An antibody Fv against a Chloroflexota ferredoxin-type protein

The target is a 4Fe-4S ferredoxin-type domain-containing protein from Chloroflexota, possibly a single domain of it. The site spans short helices and neighbouring loops, with acidic side chains scattered among hydrophobic ones. All structures and outcomes here were computed, and none was measured in an assay.

Target sequence: MEISGQRLMSENNGVFIRVDIEESLNEDTELCKLLVESCPVDIFALGDADELTTVAENLDECTLCDICTDAAPGQVQIVKLYRE

Starting Fv: VH: QVQLQQSDAELVKPGASVKISCKASGYTSNYYLMHWVKQKPEQGLEWIGYIIVVYGLAKYNEKFKGKATLTADKSSSTAYMQLNSLTSEDSAVYFCKMNSRGYWGQGTTLTVSS VL: DIVMTQSQKFMSTSLGNRVSVTCKASQNVRKALAWFQQKPGQSPKTLIYSASTRASGVPDRFTGSGSGTDFTLTINNVQSEDLAEYFCQQESSMPFTFGGGTKLEIK

Backbone model:
């Protein structure tokens, strides 16, 4: 099923950025923990079922440092919602 | 509880290479970043790079490309930093650090002496 | 590279006092700012991440504030064990640079 590996969580929108998270990432709890522990501005958290969530108030603190995209290549993408 | 144990102090001659190890214990996953940091005596800290241990993917401070090579052995939960073509400028204490907010190793003192 | 400046290299204070250590970034790092404590002869210890979030086990008397370019680590009710050097680090963009450090002496 093509949709399950590509589904994105719509609550991941800030004013300046959107975080696109592949739904299949939630099957890998250790990778989710890595994302939580590695973000310098704390935009990730684990939900009650250890699923990856975003912390809405922190989304616009993202600096495009590349840590999360390096840690979860092809599964996490940060999209700028503005032109430079 | 997580501990990072680094290899012992090194005294080496200019032009040599050294490989510093950082073994993680008390952590059951290979899903972590290992950062490496240089501190010269009585000076500040310089970020060298990180390696994502599970993938062996390394990112470097441009200043240290060619000087440092980061590798990992996930079966032993050990990260390595090799420093090449050593000069007196490389004499420093080198730390490993797990993730952005995590634990620091005890440091490995490298002395490059002619 | 983003330059992190800690303009005060040395500070001296008395037990129970309040001190503030400052850190200035050469460009906007938002809240991607960490503070570390390094006691003499020891490795650094993480105090604050994301500008204001205390790391686990760090006493409430340590507080971080600021965003963008100007950051402050405040130590309330200074204790003898706070004798250390304090460093800031930005994690906004590679290379993740550190400030030059501030040594706190307690009289």
């Amino acid at each position: 099923m093509e949709i399950s590996g590509q589904r994105l969580m719509s609550e991941n929108n800030g004013v300046f950025i959107r975080v696109d998270i592949e739904e299949s990432l939630n099957e890998d709890t250790e990778l989710c923990k890595l994302l939580v522990e590695s973000c310098p501005v704390d935009i990730f958290a684990l939900g009650d079922a250890d699923e990856l969530t975003t912390v809405a108030e922190n989304l616009d603190e993202c600096t495009l440092c590349d840590i999360c995209t390096d840690a979860a290549p092809g599964q996490v993408q940060i999209v700028k919602l503005y032109r430079e | 509880q997580v501990q990072l144990q680094q290899s012992d102090a090194e005294l080496v001659k200019p032009g040599a290479s050294v490989k510093i190890s950082c073994k993680a214990s008390g952590y059951t996953s290979n899903y972590y970043l290992m950062h490496w940091v240089k501190q010269k005596p009585e000076q500040g800290l310089e970020w060298i790079g990180y390696i994502i241990v599970v993938y062996g993917l390394a990112k470097y401070n441009e200043k240290f490309k060619g000087k440092a090579t980061l590798t990992a052995d996930k079966s032993s939960s050990t990260a390595y930093m090799q420093l090449n073509s050593l000069t007196s400028e490389d004499s420093a204490v080198y730390f490993c650090k797990m993730n952005s907010r995590g634990y620091w190793g005890q440091g490995t003192t490298l002395t490059v002496s002619s | 590279d983003i330059v992190m400046t800690q303009s005060q290299k040395f500070m001296s204070t008395s037990l129970g006092n309040r001190v503030s250590v400052t850190c200035k970034a050469s460009q906007n790092v938002r809240k991607a700012l960490a503070w570390f404590q390094q006691k003499p002869g020891q490795s650094p210890k993480t105090l604050i991440y994301s500008a204001s979030t205390r790391a686990s086990g760090v006493p409430d008397r340590f507080t971080g504030s600021g965003s963008g370019t100007d950051f402050t680590l405040t130590i309330n009710n200074v204790q003898s064990e706070d004798l250390a050097e304090y460093f800031c680090q930005q994690e906004s963009s590679m290379p993740f640079t550190f400030g030059g450090g501030t040594k706190l002496e307690i009289k």

HC and LC mark the binder's heavy and light chains, each numbered sequentially; residues without either label belong to the target. Each candidate was built on the running best, initially the starting Fv, and compared with it.

Following HC Leu57→Ile / LC Arg30→Gly / LC Glu91→Met, predicted binding was reduced. LC Arg30, in CDR-L1, had hydrogen-bonded to the backbone of Asp60 and Cys62, and HC Leu57, in CDR-H2, had rested on Asp70. Neither replacement held a contact, and CDR-H2 also let go of Ala71, which together may explain the decline. LC Met91 lay against Pro40 as the glutamate had.

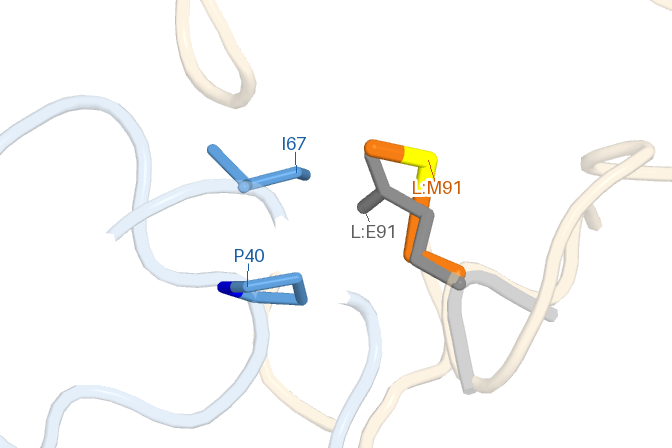
LC Glu91→Met near target Pro40 and Ile67, with the old side chain gray, the new one orange and target residues blue. In every panel, a dashed line is a polar contact in that particular model; the discussion ignores those that don't recur across predictions.

Predicted affinity for the LC Ala32→Ser / LC Met94→Arg variant went up, making it the running best. The CDR-L3 methionine had only grazed an acidic patch, whereas arginine formed salt bridges with Asp66 and Asp70, although HC Lys59 lost its own to Asp70. That charge pairing was the likelier contributor, since LC Ser32 scarcely reached the target.

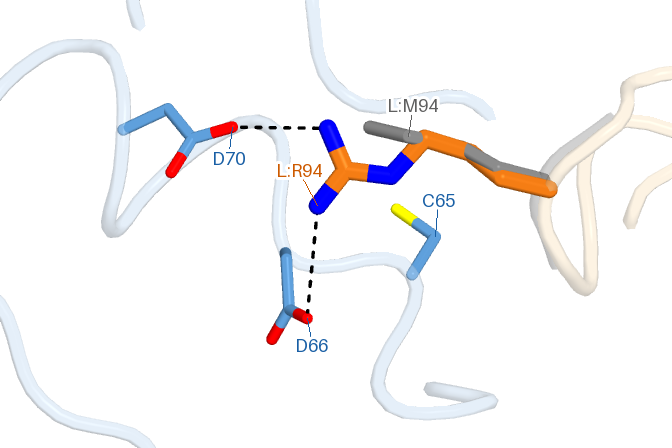
LC Met94→Arg beside target Cys65, Asp66 and Asp70.

The LC Ser32→Trp / LC Thr53→Lys variant, modelled with the target, seemed a much weaker binder. Tryptophan made new contacts with Val41, Glu61 and Thr63, while the lysine stayed peripheral to Asp42. Across the interface, HC Leu33 left Leu34 and HC Ser100 lost its bond to Ser38, suggesting that the large ring had shifted the whole Fv.

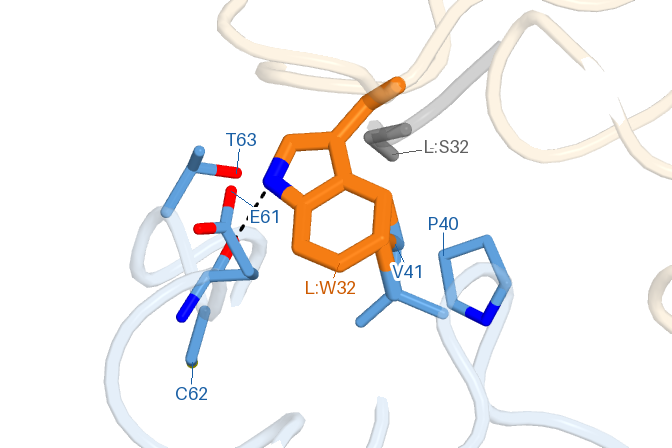
LC Ser32→Trp among target Pro40, Val41, Glu61, Cys62 and Thr63.

Where HC Val54→Tyr / LC Thr53→Asn was made, computed affinity climbed, and both changes were carried forward. The CDR-H2 valine had no lasting contact, but tyrosine reached the helical Leu31 and Leu34 and hydrogen-bonded to the Ala71 backbone. A ring with a polar tip plausibly suited this greasy patch edged by backbone. LC Asn53 still only brushed Asp42.

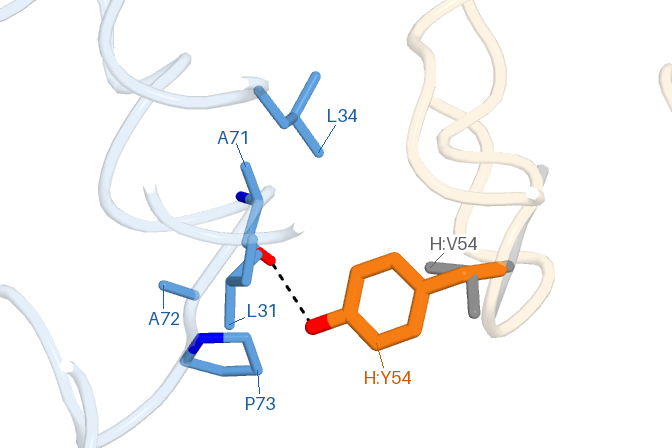
HC Val54→Tyr near target Leu31, Leu34, Ala71, Ala72 and Pro73.

After HC Tyr54→Phe / LC Lys31→Asn, modelled binding fell. Without the hydroxyl, HC Phe54 lost both the Ala71 bond and the leucine packing, so that bond may have held the ring in place. LC Asn31 added hydrogen bonds to Glu61, where lysine had simply packed, but the pair was not rescued.

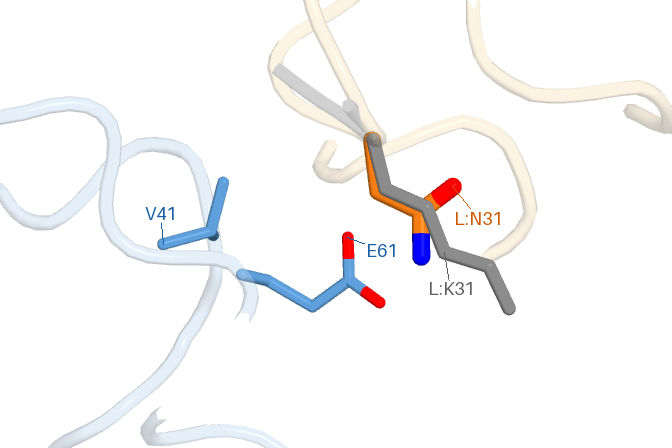
LC Lys31→Asn beside target Val41 and Glu61.

Predicted affinity for HC Asn99→Ala / LC Ser50→Asp went down. LC Ser50, in CDR-L2, had bonded to the Pro40 backbone; aspartate gave that up, lay against Val41 and brought a negative charge close to Asp42, a likely repulsion. HC position 99 remained marginal, while HC Tyr54 slid off the leucines.

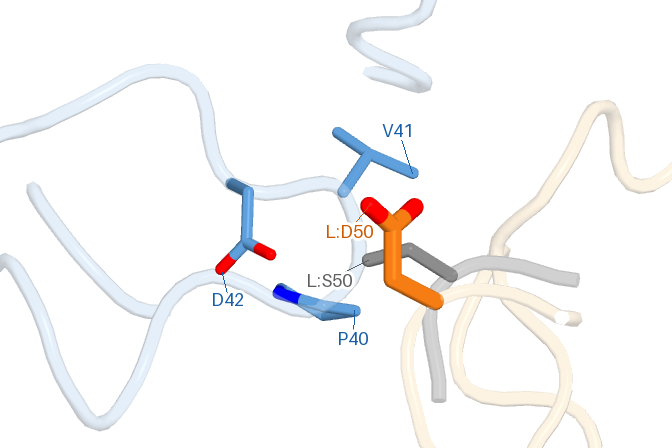
LC Ser50→Asp near target Pro40, Val41 and Asp42.

The HC Asn30→Thr / HC Ile52→Leu / LC Lys31→Tyr candidate was modelled as a weaker binder. HC position 30 stayed off the target, HC Leu52 still covered Asp70 and Ala71, and LC Tyr31 still met Glu61. Hydrogen bonds from HC Ser29 and HC Tyr55 disappeared, but the contacts did not single out a cause.

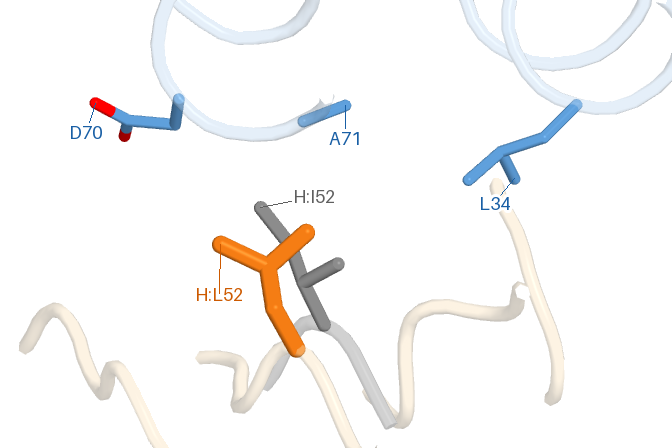
HC Ile52→Leu beside target Leu34, Asp70 and Ala71.

With LC Tyr49→Gln / LC Asn53→Gln, expected affinity was essentially preserved, and the running best stood. Both positions, the first in the framework, skirted Asp42 before and after. A new bond from LC Ser50 to Asp42 brought no evident benefit.

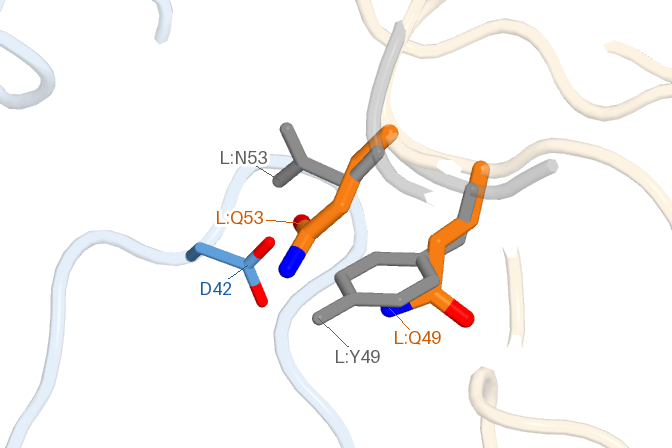
LC Tyr49→Gln and LC Asn53→Gln near target Asp42.

Following HC Tyr55→Arg / HC Asn99→Gly / LC Ser32→Gly, predicted binding was reduced. Arginine kept the tyrosine's contacts with Pro73 and the Asp70 backbone and added Ala71, while the glycines replaced residues that were only lightly engaged. The contacts left this loss unexplained, though glycine can loosen a loop.

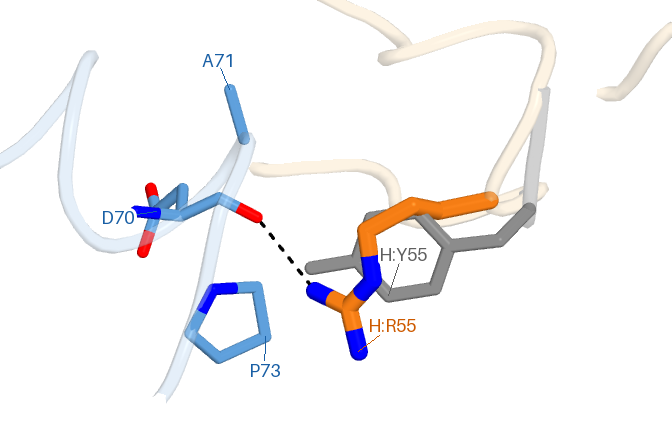
HC Tyr55→Arg beside target Asp70, Ala71 and Pro73.

Computed affinity for HC Ile52→Thr / LC Arg30→Ala stayed about the same, so neither change was kept. Threonine retained Asp70 but lost Ala71, and alanine touched only Glu61, giving up Thr63 and the Asp60 backbone. HC Tyr54 also left the leucines. New contacts from HC Tyr50 and HC Arg101 may have compensated; either way, LC Arg30 appeared less essential than its contacts implied.

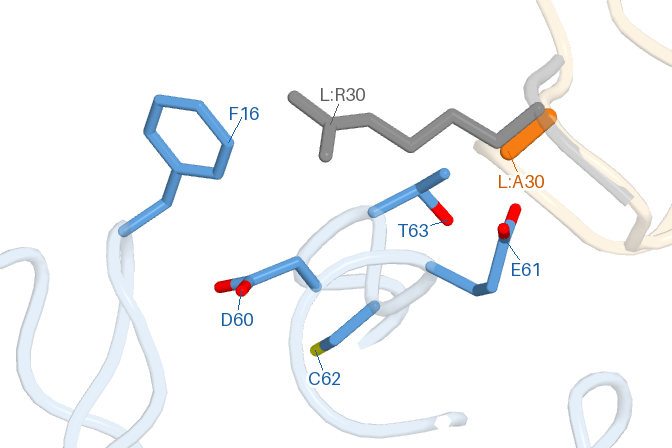
LC Arg30→Ala near target Phe16, Asp60, Glu61, Cys62 and Thr63.

The HC Tyr55→Met / LC Glu91→Met / LC Ser92→Ala variant seemed a stronger binder in the model and became the running best. HC Met55 kept Pro73 without the tyrosine's hydrogen bond, and LC Ala92 lost a side-chain bond to Thr63 but kept its backbone one. LC Met91 put a nonpolar side chain on Pro40 and removed a carboxylate facing an acidic target, a plausible advantage, although the same change had appeared in the unfavourable first candidate. LC Phe96 gained packing on Cys65, and LC Tyr49 on Asp42.

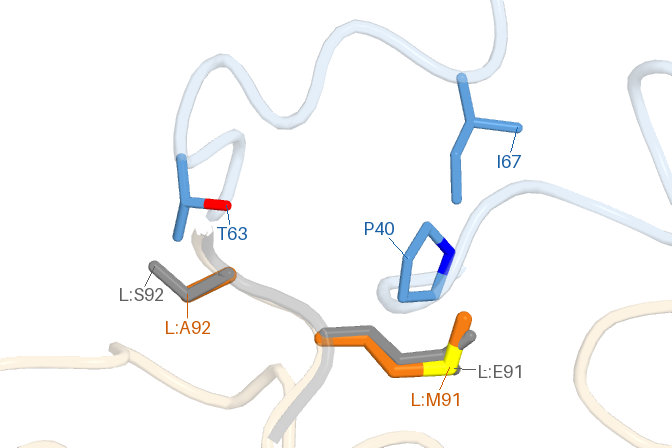
LC Ser92→Ala and LC Glu91→Met near target Pro40, Thr63 and Ile67.

Where LC Ala92→Phe / LC Phe96→Tyr was made, predicted affinity dropped sharply. LC Phe92 maintained the Thr63 contacts, but LC Tyr96 drew back from Cys65 and Ile67, and LC Arg94 lost its salt bridge to Asp66. Extra bulk, or a hydroxyl on a nonpolar patch, may have unseated CDR-L3.

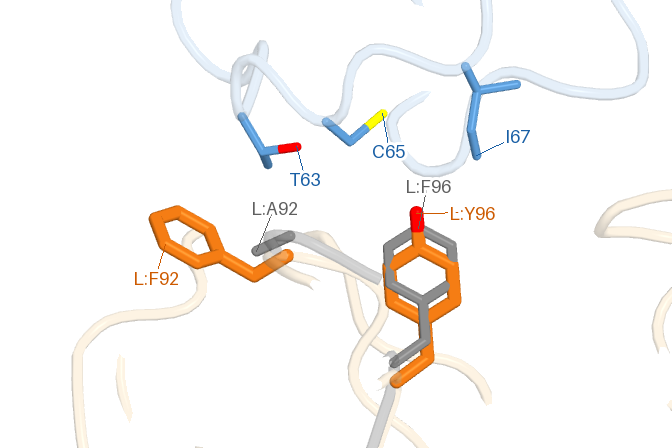
LC Ala92→Phe and LC Phe96→Tyr beside target Thr63, Cys65 and Ile67.

After HC Tyr50→Leu / HC Ser100→Asn / LC Ala92→Arg, modelled binding was greatly reduced. Leucine lost the tyrosine's bond to Asp70 and most of its hold on Ile67. HC Asn100 bonded to the Glu37 backbone as well as that of Ser38, and LC Arg92 traded its backbone bond to Thr63 for a salt bridge with Glu61. These gains apparently could not replace the lost anchors, which included backbone bonds made by HC Arg101 and LC Arg30.

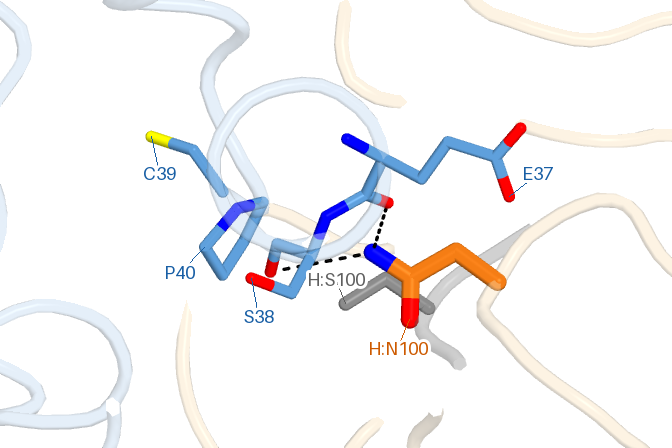
HC Ser100→Asn near target Glu37, Ser38, Cys39 and Pro40.

Predicted affinity for HC Tyr27→Ser / LC Lys31→Thr hardly moved, and the changes were set aside. HC position 27 lay off the interface. LC Thr31 still leaned on Glu61, without the lysine's backbone bond, suggesting that neither that bond nor the charge was critical.

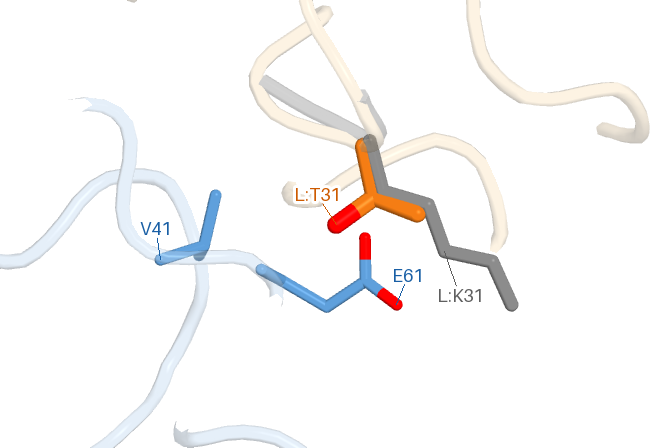
LC Lys31→Thr beside target Val41 and Glu61.

The HC Ile52→Arg / LC Lys31→Phe candidate was predicted to be a far weaker binder. No reliable pose emerged, so its contacts could not be read. Isoleucine had fitted against Asp70 and Ala71, where a long charged side chain might lack room, but the phenylalanine replacing lysine beside Glu61 could also have been responsible.

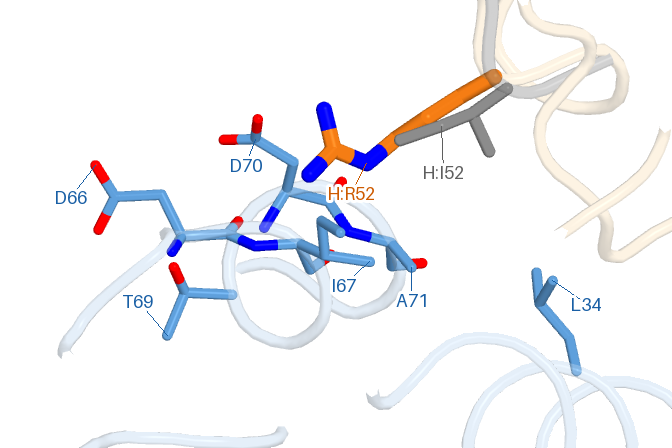
HC Ile52→Arg laid onto the earlier design's pose, near target Leu34, Asp66, Ile67, Thr69, Asp70 and Ala71.

With HC Ser100→Thr / LC Lys31→Ser, computed affinity was preserved, leaving the running best in place. The CDR-H3 threonine kept the bond to the Ser38 backbone and also touched Pro40, while LC Ser31 exchanged packing on Glu61 for a further hydrogen bond. Small hydroxyl side chains seemed adequate at both positions.

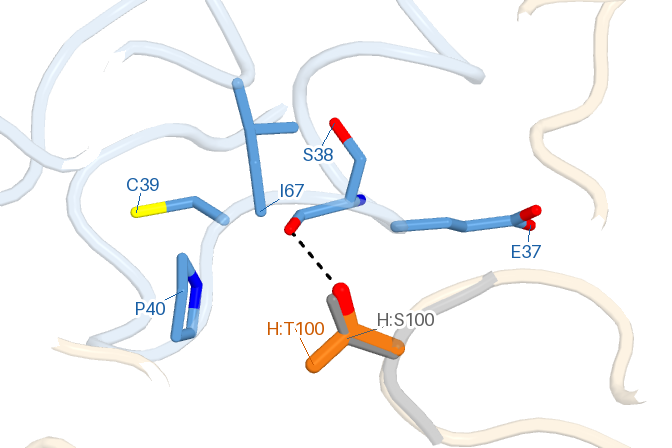
HC Ser100→Thr near target Glu37, Ser38, Cys39, Pro40 and Ile67.

The overall best design carried HC Val54→Tyr / HC Tyr55→Met / LC Ala32→Ser / LC Thr53→Asn / LC Glu91→Met / LC Ser92→Ala / LC Met94→Arg. It was predicted to bind far better than the start, with a confidently modelled interface.

Final Fv: VH: QVQLQQSDAELVKPGASVKISCKASGYTSNYYLMHWVKQKPEQGLEWIGYIIVYMGLAKYNEKFKGKATLTADKSSSTAYMQLNSLTSEDSAVYFCKMNSRGYWGQGTTLTVSS VL: DIVMTQSQKFMSTSLGNRVSVTCKASQNVRKSLAWFQQKPGQSPKTLIYSASNRASGVPDRFTGSGSGTDFTLTINNVQSEDLAEYFCQQMASRPFTFGGGTKLEIK

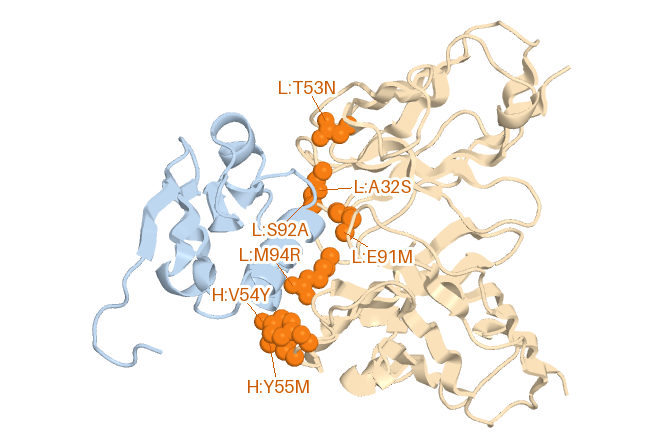
The final complex, with the target pale blue, the binder pale orange and side chains differing from the start as orange spheres.

Changes always came in groups, so individual preferences remain inferences. The predictions favour arginines that meet the target's carboxylates, LC Arg94 at Asp66 and Asp70 and HC Arg101 at Asp42. They favour tyrosines that both pack and hydrogen-bond, HC Tyr54 at Leu31, Leu34 and Ala71 and HC Tyr50 at Ile67 and Asp70. Nonpolar side chains suit the remaining patches: LC Met91 on Pro40, LC Phe96 on Cys65 and Ile67, and HC Met55 on Pro73. Serine or threonine serves at HC position 100, against the Ser38 backbone.

The predictions argue against an acid near Asp42, bulk at LC positions 32 and 92, aromatics at LC position 31, arginine at HC position 52, and glycine in the contact loops. Added contacts tended not to pay when established ones elsewhere were displaced.